The chemical problem posed by this site on the ribosomal processing cysteine protease Prp from Congzhengia was to cover a mixed surface, where nonpolar side chains on strands and helices lay beside polar and acidic groups and glycine-rich loops. A binder had to bury the former without stranding the latter. The binder here was a nanobody of 113 residues, numbered sequentially along its chain rather than by an antibody scheme. All structures and effects described were computational predictions, and none was confirmed by experiment.

Target sequence: MTEICVYRKNKDIVKYSVSGHTGFGPAGEDIVCAAVSALCQAALNGLTDVVGIKAGFEVREGYLACIIPETISEPERRDADILLKTLVLSLKDLEEQYGDYITITELEV

Starting nanobody sequence: EVQLVESGGGVVQPGGSLRLSCVASRILTRNSVMAWYRQTPGNQRDWLATILGNGFTGYADSVKGRFTVSRDNAKNTVYLQMNSLRPEDTALYYCRDWFSGYWGQGTLVTVSS

Backbone model:
């Protein structure tokens, strides 16, 4: 089971986390793990290498979180929102199709 | 599919040091998440350390301060520097591509007096 948390302050996504990502589950889980990995990596590349945001990270066993600094400029926030909203929409599509293997929780901070 | 080859294991006395290497068969991306694990016979593999493509690291409490994970992207290689080794560090050491879940074959570390 892959667990995704999306953290918002007002409307802005300020953090997302991925946990429970094993890579060796049932066949349906392998497909979901690959898809989640590709989507999260694309969003991360967009944030760090395309927009140029210096994102924060938390790393533990089976857990990765990406934290969007509050200090980013208004143009950077706009560009980050496009990437993050796209990520969340795509992950929700995966959850709808593969709900036994992925859970998304949205939290207000 | 990523194939991973660990090396650098051997026999060392307590208090000694070893540096393990893990070479990937294809180019590691800047977002590759690589990890080190170890396993003793009859037990599950224990997570030790993780390194992100951007250099961020995380460590298990049991090795924090003694082990250091690093990477050399030009060589597609991840390293584990192990210092102040103890007999309980005796194990097979594996690297893993965290997102794809592939493991290497392991390299044996024996710490004995």
């Amino acid at each position: 089971m892959t667990e995704i948390c999306v953290y918002r302050k007002n409307k802005d996504i300020v953090k997302y986390s991925v946990s429970g990502h094993t890579g060796f589950g049932p066949a349906g889980e392998d497909i979901v793990c690959a898809a989640v990995s590709a989507l999260c990596q694309a969003a991360l590349n967009g944030l760090t290498d395309v927009v140029g945001i210096k994102a924060g990270f938390e790393v533990r066993e089976g857990y990765l979180a990406c934290i969007i600094p509050e200090t980013i400029s208004e143009p950077e926030r706009r560009d980050a929102d496009i990437l993050l909203k796209t990520l969340v929409l795509s992950l929700k599509d995966l959850e709808e199709q593969y709900g036994d293997y992925i859970t998304i929780t949205e939290l207000e901070v | 599919e990523v194939q991973l080859v660990e090396s650098g294991g051997g026999v060392v006395q307590p208090g000694g040091s070893l540096r393990l290497s893990c070479v990937a068969s294809r180019i590691l991306t800047r977002n590759s998440v690589m990890a080190w694990y170890r396993q003793t016979p009859g037990n599950q593999r224990d997570w030790l350390a993780t390194i992100l493509g951007n250099g961020f690291t995380g460590y298990a409490d049991s090795v924090k301060g003694r082990f250091t994970v690093s990477r050399d992207n030009a060589k597609n290689t991840v390293y584990l520097q192990m210092n102040s080794l103890r007999p309980e560090d005796t194990a097979l050491y594996y690297c893993r591509d965290w997102f794809s879940g592939y493991w290497g074959q392991g390299t044996l570390v024996t710490v004995s007096s």

Each design introduced substitutions into the incumbent, the best nanobody up to that point, and was compared with it.

Design 1 combined Leu52Tyr in CDR2 with Ser100Gly in CDR3. Leu52 had rested against target Phe57, Val59 and Leu64, while Ser100 only grazed target Gly23. This binder was predicted to engage the target less tightly than the incumbent. No reliable pose emerged, so contacts could not explain the loss, and neither substitution could be singled out.

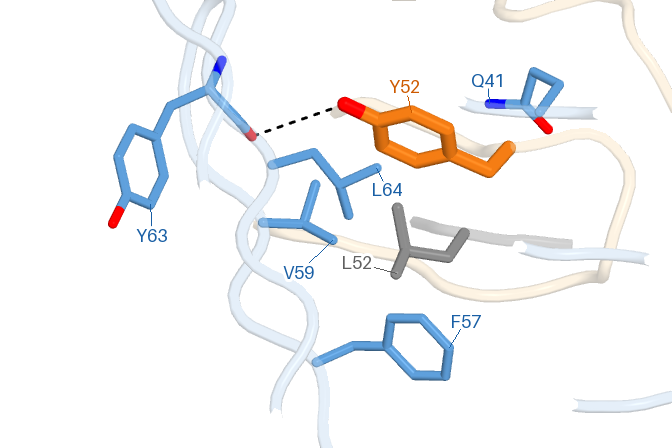
Leu52Tyr near target Phe57, Val59 and Leu64, with the old side chain gray, the new one orange and target residues blue. Only one of the repeated predictions is pictured each time, with dashes for its possible hydrogen bonds; only those that persist from model to model count as bonds in the text.

Design 2 carried Arg96His in CDR3, where the arginine had hydrogen-bonded to the backbone of target Thr22. The computed effect on binding was an improvement, and this design became the incumbent. His96 made no persistent target contact, leaving the gain unexplained by contacts. Possibly a compact, largely neutral ring was easier to accommodate than a long, charged side chain.

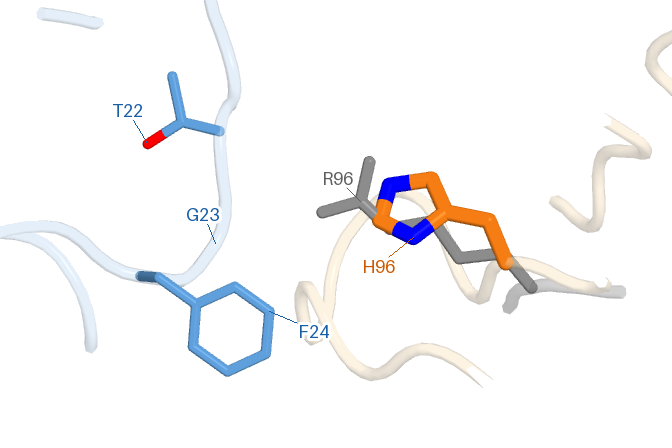
Arg96His near target Thr22, Gly23 and Phe24.

Design 3 paired Phe56Tyr in CDR2 with Gly101Leu in CDR3. Phe56 had lain against target Phe57 and Val59, and Gly101 had brushed target Thr22, Gly23 and Phe24. The pair rendered the binder less potent in predicted binding. Tyr56 retained only Phe57, Leu101 met target His21 and Asp30, and binder Trp98 lost target Tyr63. Added bulk may have displaced CDR3, although the two effects were not separable.

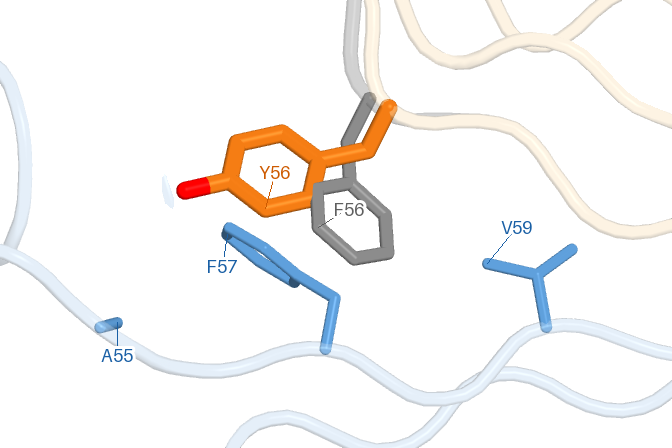
Phe56Tyr near target Ala55, Phe57 and Val59.

Design 4 introduced Asn54Ile and Phe56Leu, both in CDR2. Asn54 had lightly touched target Leu44 and Phe57, and Phe56 had contacted target Phe57 and Val59. With these substitutions, the complex was expected to be far less stable. The binder could not be placed with confidence and the cause remained open, but aliphatic side chains evidently did not guarantee a fit to this nonpolar patch.

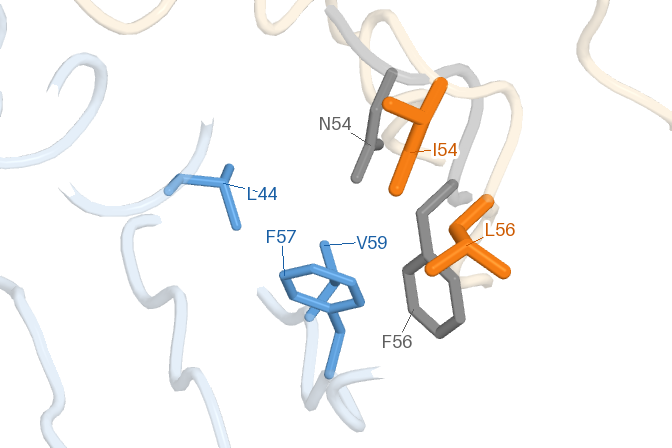
Asn54Ile and Phe56Leu near target Leu44, Phe57 and Val59.

Design 5 made the substitution Thr50Tyr in CDR2, where the threonine had sat against target Val59. It was predicted to reduce affinity sharply relative to the incumbent. No dependable pose was obtained. A plausible inference was that the space beside the target strand admitted a small side chain but not a phenol ring.

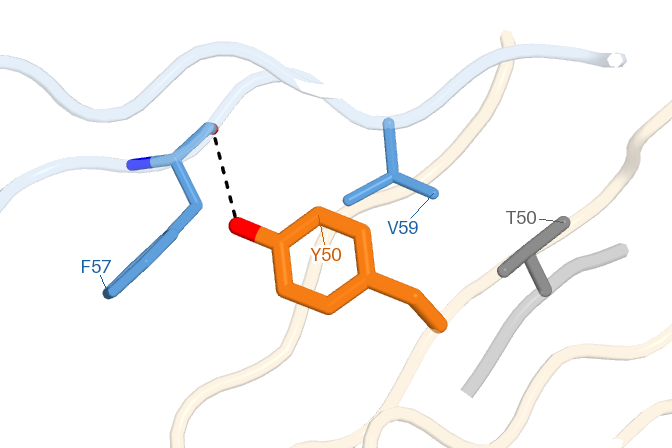
Thr50Tyr near target Phe57 and Val59.

Design 6 joined Phe56Leu to Tyr102His in CDR3. Phe56 had contacted target Phe57 and Val59, whereas Tyr102 had no consistent partner. The computed verdict for binding was impairment. The pose was again uncertain. Leu56 was common to this design and design 4, which raised suspicion without isolating its effect.

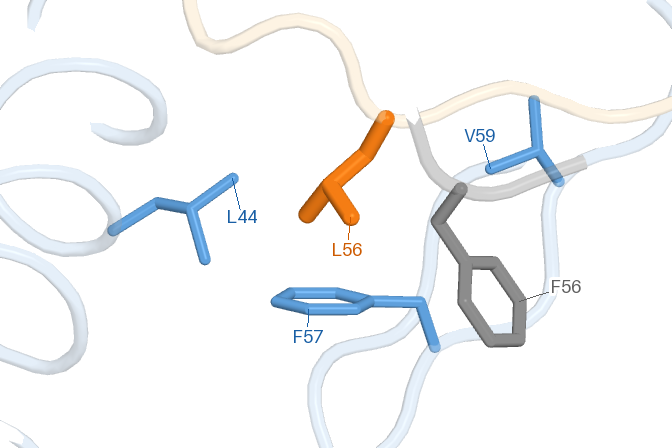
Phe56Leu near target Leu44, Phe57 and Val59.

Design 7 carried Phe99Trp and Ser100Thr in CDR3. Phe99 had contacted only Ser37 on a target helix, and Ser100 had no steady contact. This binder was predicted to engage the target more tightly than the incumbent, which it replaced. Trp99 reached target His21, Ser37, Cys40 and Gln41, while Thr100 remained unengaged. Binder Asn31 also gained contact with target Leu44 and a hydrogen bond to the backbone of target Gln41. The larger indole probably filled space along the helix, although a contribution from Thr100 could not be excluded.

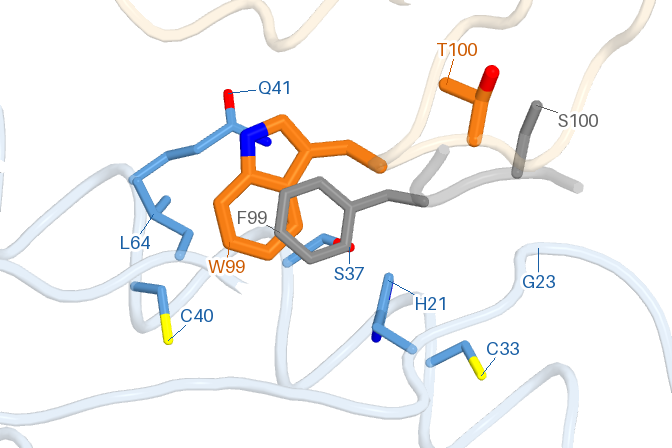
Phe99Trp and Ser100Thr near target His21, Ser37, Cys40 and Gln41.

Design 8 carried Phe56Leu alone. In the incumbent, Phe56 spanned target Phe57, Glu58 and Val59. The modelled effect on binding was a large reduction. Leu56 kept only Phe57, and binder Asn31 lost target Leu44. The penalty could now be assigned to leucine, whose branched shape may have sat awkwardly against the strand. This did not establish that the position required a ring.

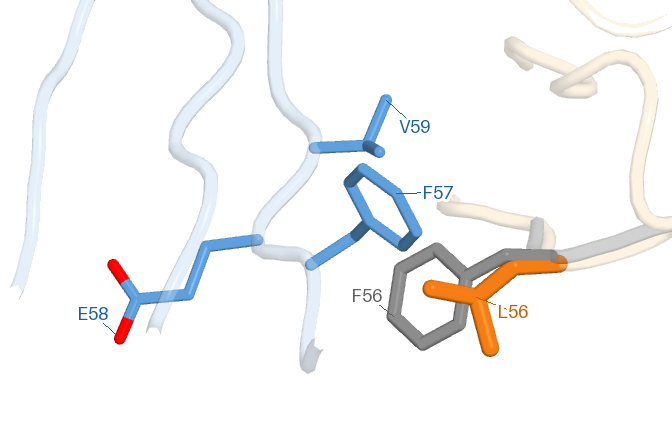
Phe56Leu near target Phe57, Glu58 and Val59.

Design 9 combined Leu52Val with Thr100Ile. Leu52 had been seated on target Phe57, Val59 and Leu64, and Thr100 had no regular partner. The substitutions rendered the binder less potent in predicted binding. Val52 only skimmed the same residues and Ile100 grazed target Gly23, although binder Arg30 gained packing with target Asp49. Valine was probably too short for the patch, but Ile100 may have shared responsibility.

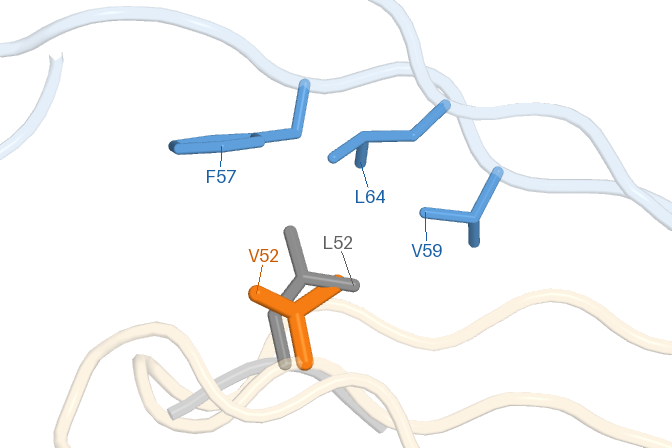
Leu52Val near target Phe57, Val59 and Leu64.

Design 10 introduced Leu52Tyr alone, replacing the leucine that contacted target Phe57, Val59 and Leu64. The resulting complex was expected to be more stable, and the design became the incumbent. Tyr52 kept those partners and added target Leu44. Binder Arg30 gained a hydrogen bond to target Asn45 and packing with Asp49, and framework Tyr37 hydrogen-bonded to target Glu61, while binder Phe56 lost target Val59. The ring apparently covered the nonpolar patch more fully. The loss in design 1 therefore likely reflected Ser100Gly or the earlier CDR3 background.

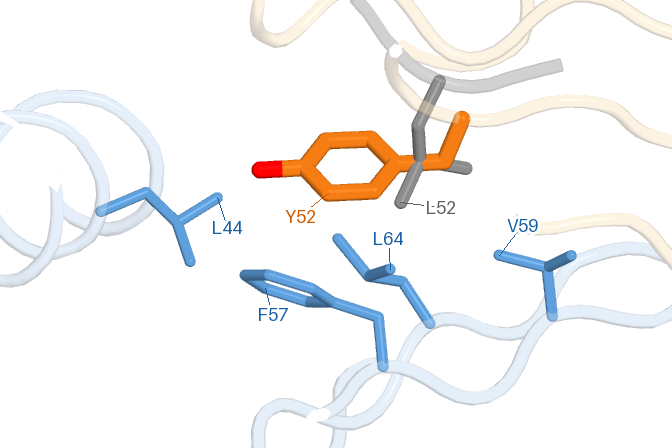
Leu52Tyr near target Leu44, Phe57, Val59 and Leu64.

Design 11 paired Phe56Ser with Trp98Phe in CDR3. Phe56 now contacted only target Phe57, whereas Trp98 lay among target Val18, Ser19, His21, Thr22, Gly62, Tyr63 and Leu64. The pair was predicted to enhance affinity and was carried forward. Ser56 lightly touched target Phe57 and Val59, and Phe98 retained target Val18, Ser19 and Gly62. Binder Trp99 gained a backbone hydrogen bond to target Ser37, and binder Tyr102 settled against target Ala27 and Gly28. Binder Tyr37 lost its bond to target Glu61, and Tyr52 lost target Leu44. The smaller ring may have let CDR3 seat better, but neither substitution could be credited alone.

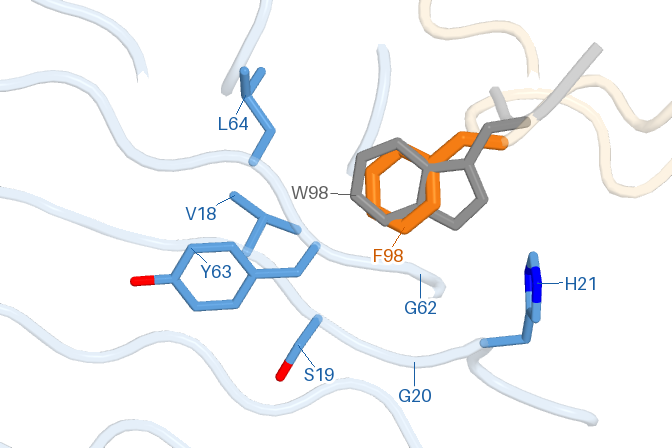
Trp98Phe near target Val18, Ser19, His21 and Gly62.

Design 12 made the substitution Tyr52Trp, where the tyrosine had rested on target Phe57 and Leu64. The computed verdict for binding was severe impairment. Trp52 touched more of the target, adding Leu44, Val59 and Ala65, and binder Asn54 and Phe98 gained target Phe57 and Leu64, respectively. However, binder Thr50 lost its hydrogen bond to the backbone of target Arg60, and Phe98 lost target Ser19. The indole seemed too large to fit without shifting its neighbours.

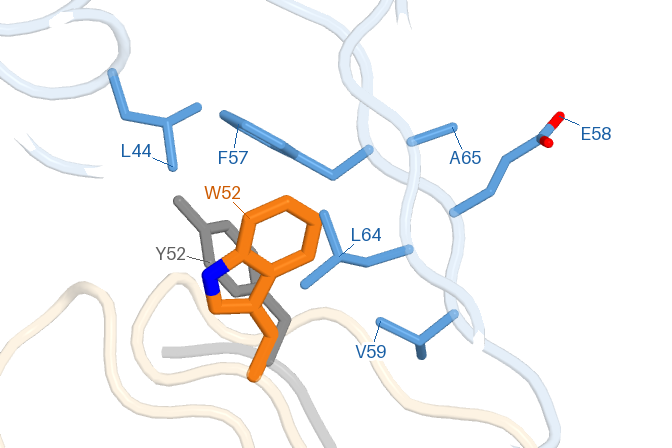
Tyr52Trp near target Leu44, Phe57, Val59, Leu64 and Ala65.

Design 13 carried Tyr52Ser, removing the ring that contacted target Phe57 and Leu64. This binder was predicted to engage the target less tightly than the incumbent. Ser52 merely brushed target Phe57 and Val59, and binder Phe98 lost target Ser19. Binder Asn54 and Ser56 closed on target Phe57, and Asn31 bonded to the backbone of target Gln41, but these gains apparently did not compensate for an underfilled patch.

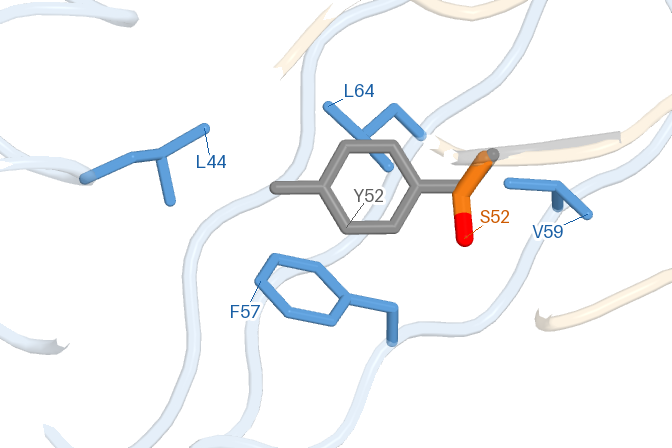
Tyr52Ser near target Leu44, Phe57, Val59 and Leu64.

Design 14 combined Tyr52Ser with Trp99Phe. Tyr52 had contacted target Phe57 and Leu64, while Trp99 had touched target Val18, Ser37, Cys40, Gln41 and Leu64 and made a backbone hydrogen bond to Ser37. The modelled effect on binding was a large reduction. Ser52 again made only glancing contact, and Phe99 lost both Val18 and the hydrogen bond. Binder Phe98 exchanged target Ser19 for Tyr63. The loss exceeded that from Tyr52Ser alone, suggesting that the full reach of the indole mattered at position 99.

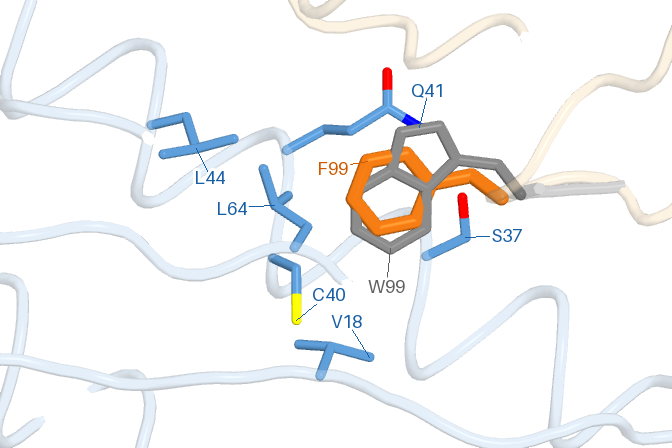
Trp99Phe near target Val18, Ser37, Cys40, Gln41 and Leu64.

Design 15 introduced Phe98Ile, where the phenyl ring had lain against target Val18, Ser19 and Gly62. The substitution rendered the binder far less potent in predicted binding. Ile98 made only faint contact with target His21 and Gly62. A short, β-branched side chain probably could not cover the surface that the flat rings of phenylalanine and tryptophan had both reached.

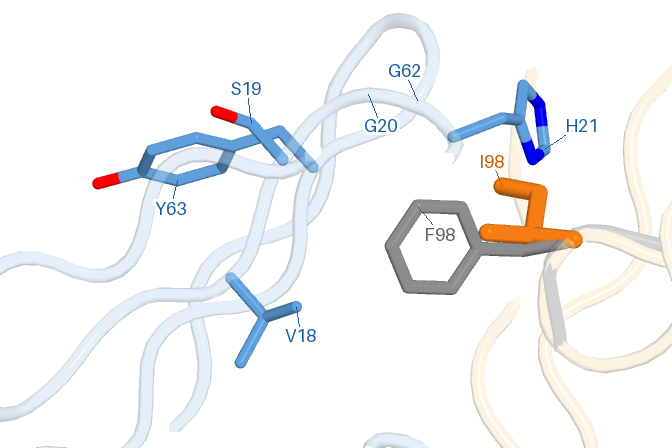
Phe98Ile near target Val18, Ser19, His21 and Gly62.

Design 16 carried Arg30Asn in CDR1, where the arginine had lain against target Asp49 and formed a salt bridge with it. The complex was expected to be much less stable. Asn30 had no lasting target contact, and the binder adopted a different pose. Asparagine lacked both the charge and the length of arginine, so the ion pair had probably helped to orient the nanobody.

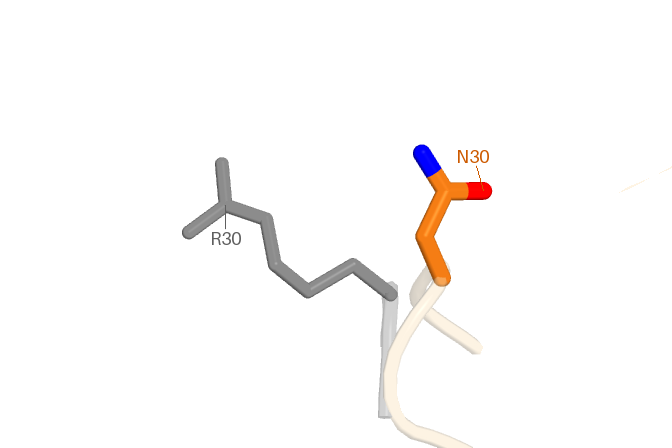
Arg30Asn, with the old binder superposed on the new pose and no target residue near enough to be drawn.

Design 17 paired Gly101Thr with Tyr102Thr in CDR3. Gly101 had grazed target His21 and Ala27, and Tyr102 had rested on target Ala27 and Gly28. The pair was predicted to reduce affinity. Thr101 contacted target His21, Thr22, Gly23 and Cys33, but Thr102 had no steady partner. Binder Trp103 gained target Phe24, and Phe98 exchanged target Ser19 for His21. Either loss of the tyrosine ring or crowding at the former glycine could have been responsible.

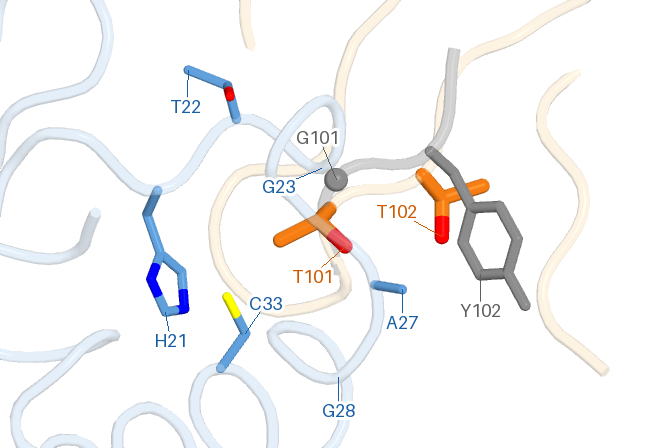
Gly101Thr and Tyr102Thr near target His21, Thr22, Gly23, Ala27, Gly28 and Cys33.

Design 11 was thus the best overall, carrying Leu52Tyr, Phe56Ser, Arg96His, Trp98Phe, Phe99Trp and Ser100Thr. Its interface was modelled with confidence, and its predicted binding was far better than that of the starting nanobody.

Final sequence: EVQLVESGGGVVQPGGSLRLSCVASRILTRNSVMAWYRQTPGNQRDWLATIYGNGSTGYADSVKGRFTVSRDNAKNTVYLQMNSLRPEDTALYYCHDFWTGYWGQGTLVTVSS

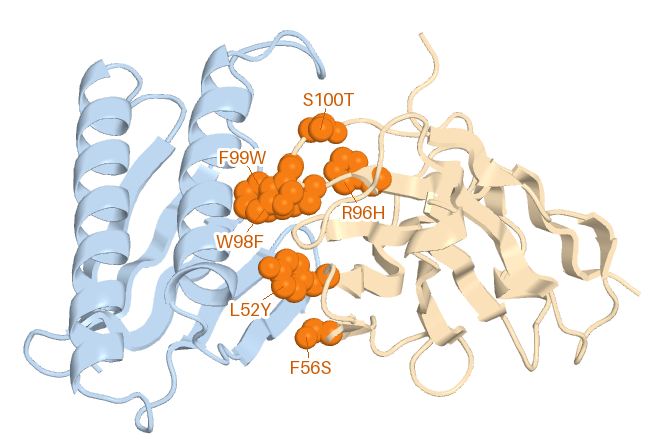
The final complex, with the target pale blue, the binder pale orange and the side chains that differ from the start shown as orange spheres.

Taken together, the predictions favored aromatic side chains sized to their sites. These were tyrosine at binder position 52 against target Phe57 and Leu64, phenylalanine at 98 against target Val18, Ser19 and Gly62, and tryptophan at 99 along the helix bearing target Ser37, Cys40 and Gln41. They also favored a long, cationic residue at binder position 30 opposite target Asp49, a small threonine at 50 bonded to the backbone of target Arg60, and histidine at 96, which hydrogen-bonded to target His21 in the final model. Binder Asn31 bonded to target Asn45 and framework Tyr37 and Trp47 lay against target Glu61, though none was varied. Evidence for binder Ser56, Thr100, Gly101 and Tyr102 came only from paired substitutions.

The predictions disfavored excess bulk at binder positions 50 and 52, small side chains at 52, leucine at 56, isoleucine at 98, a smaller ring at 99 and loss of the salt bridge at 30. Throughout, they favored a fit that preserved neighbouring interactions over simply touching more of the target.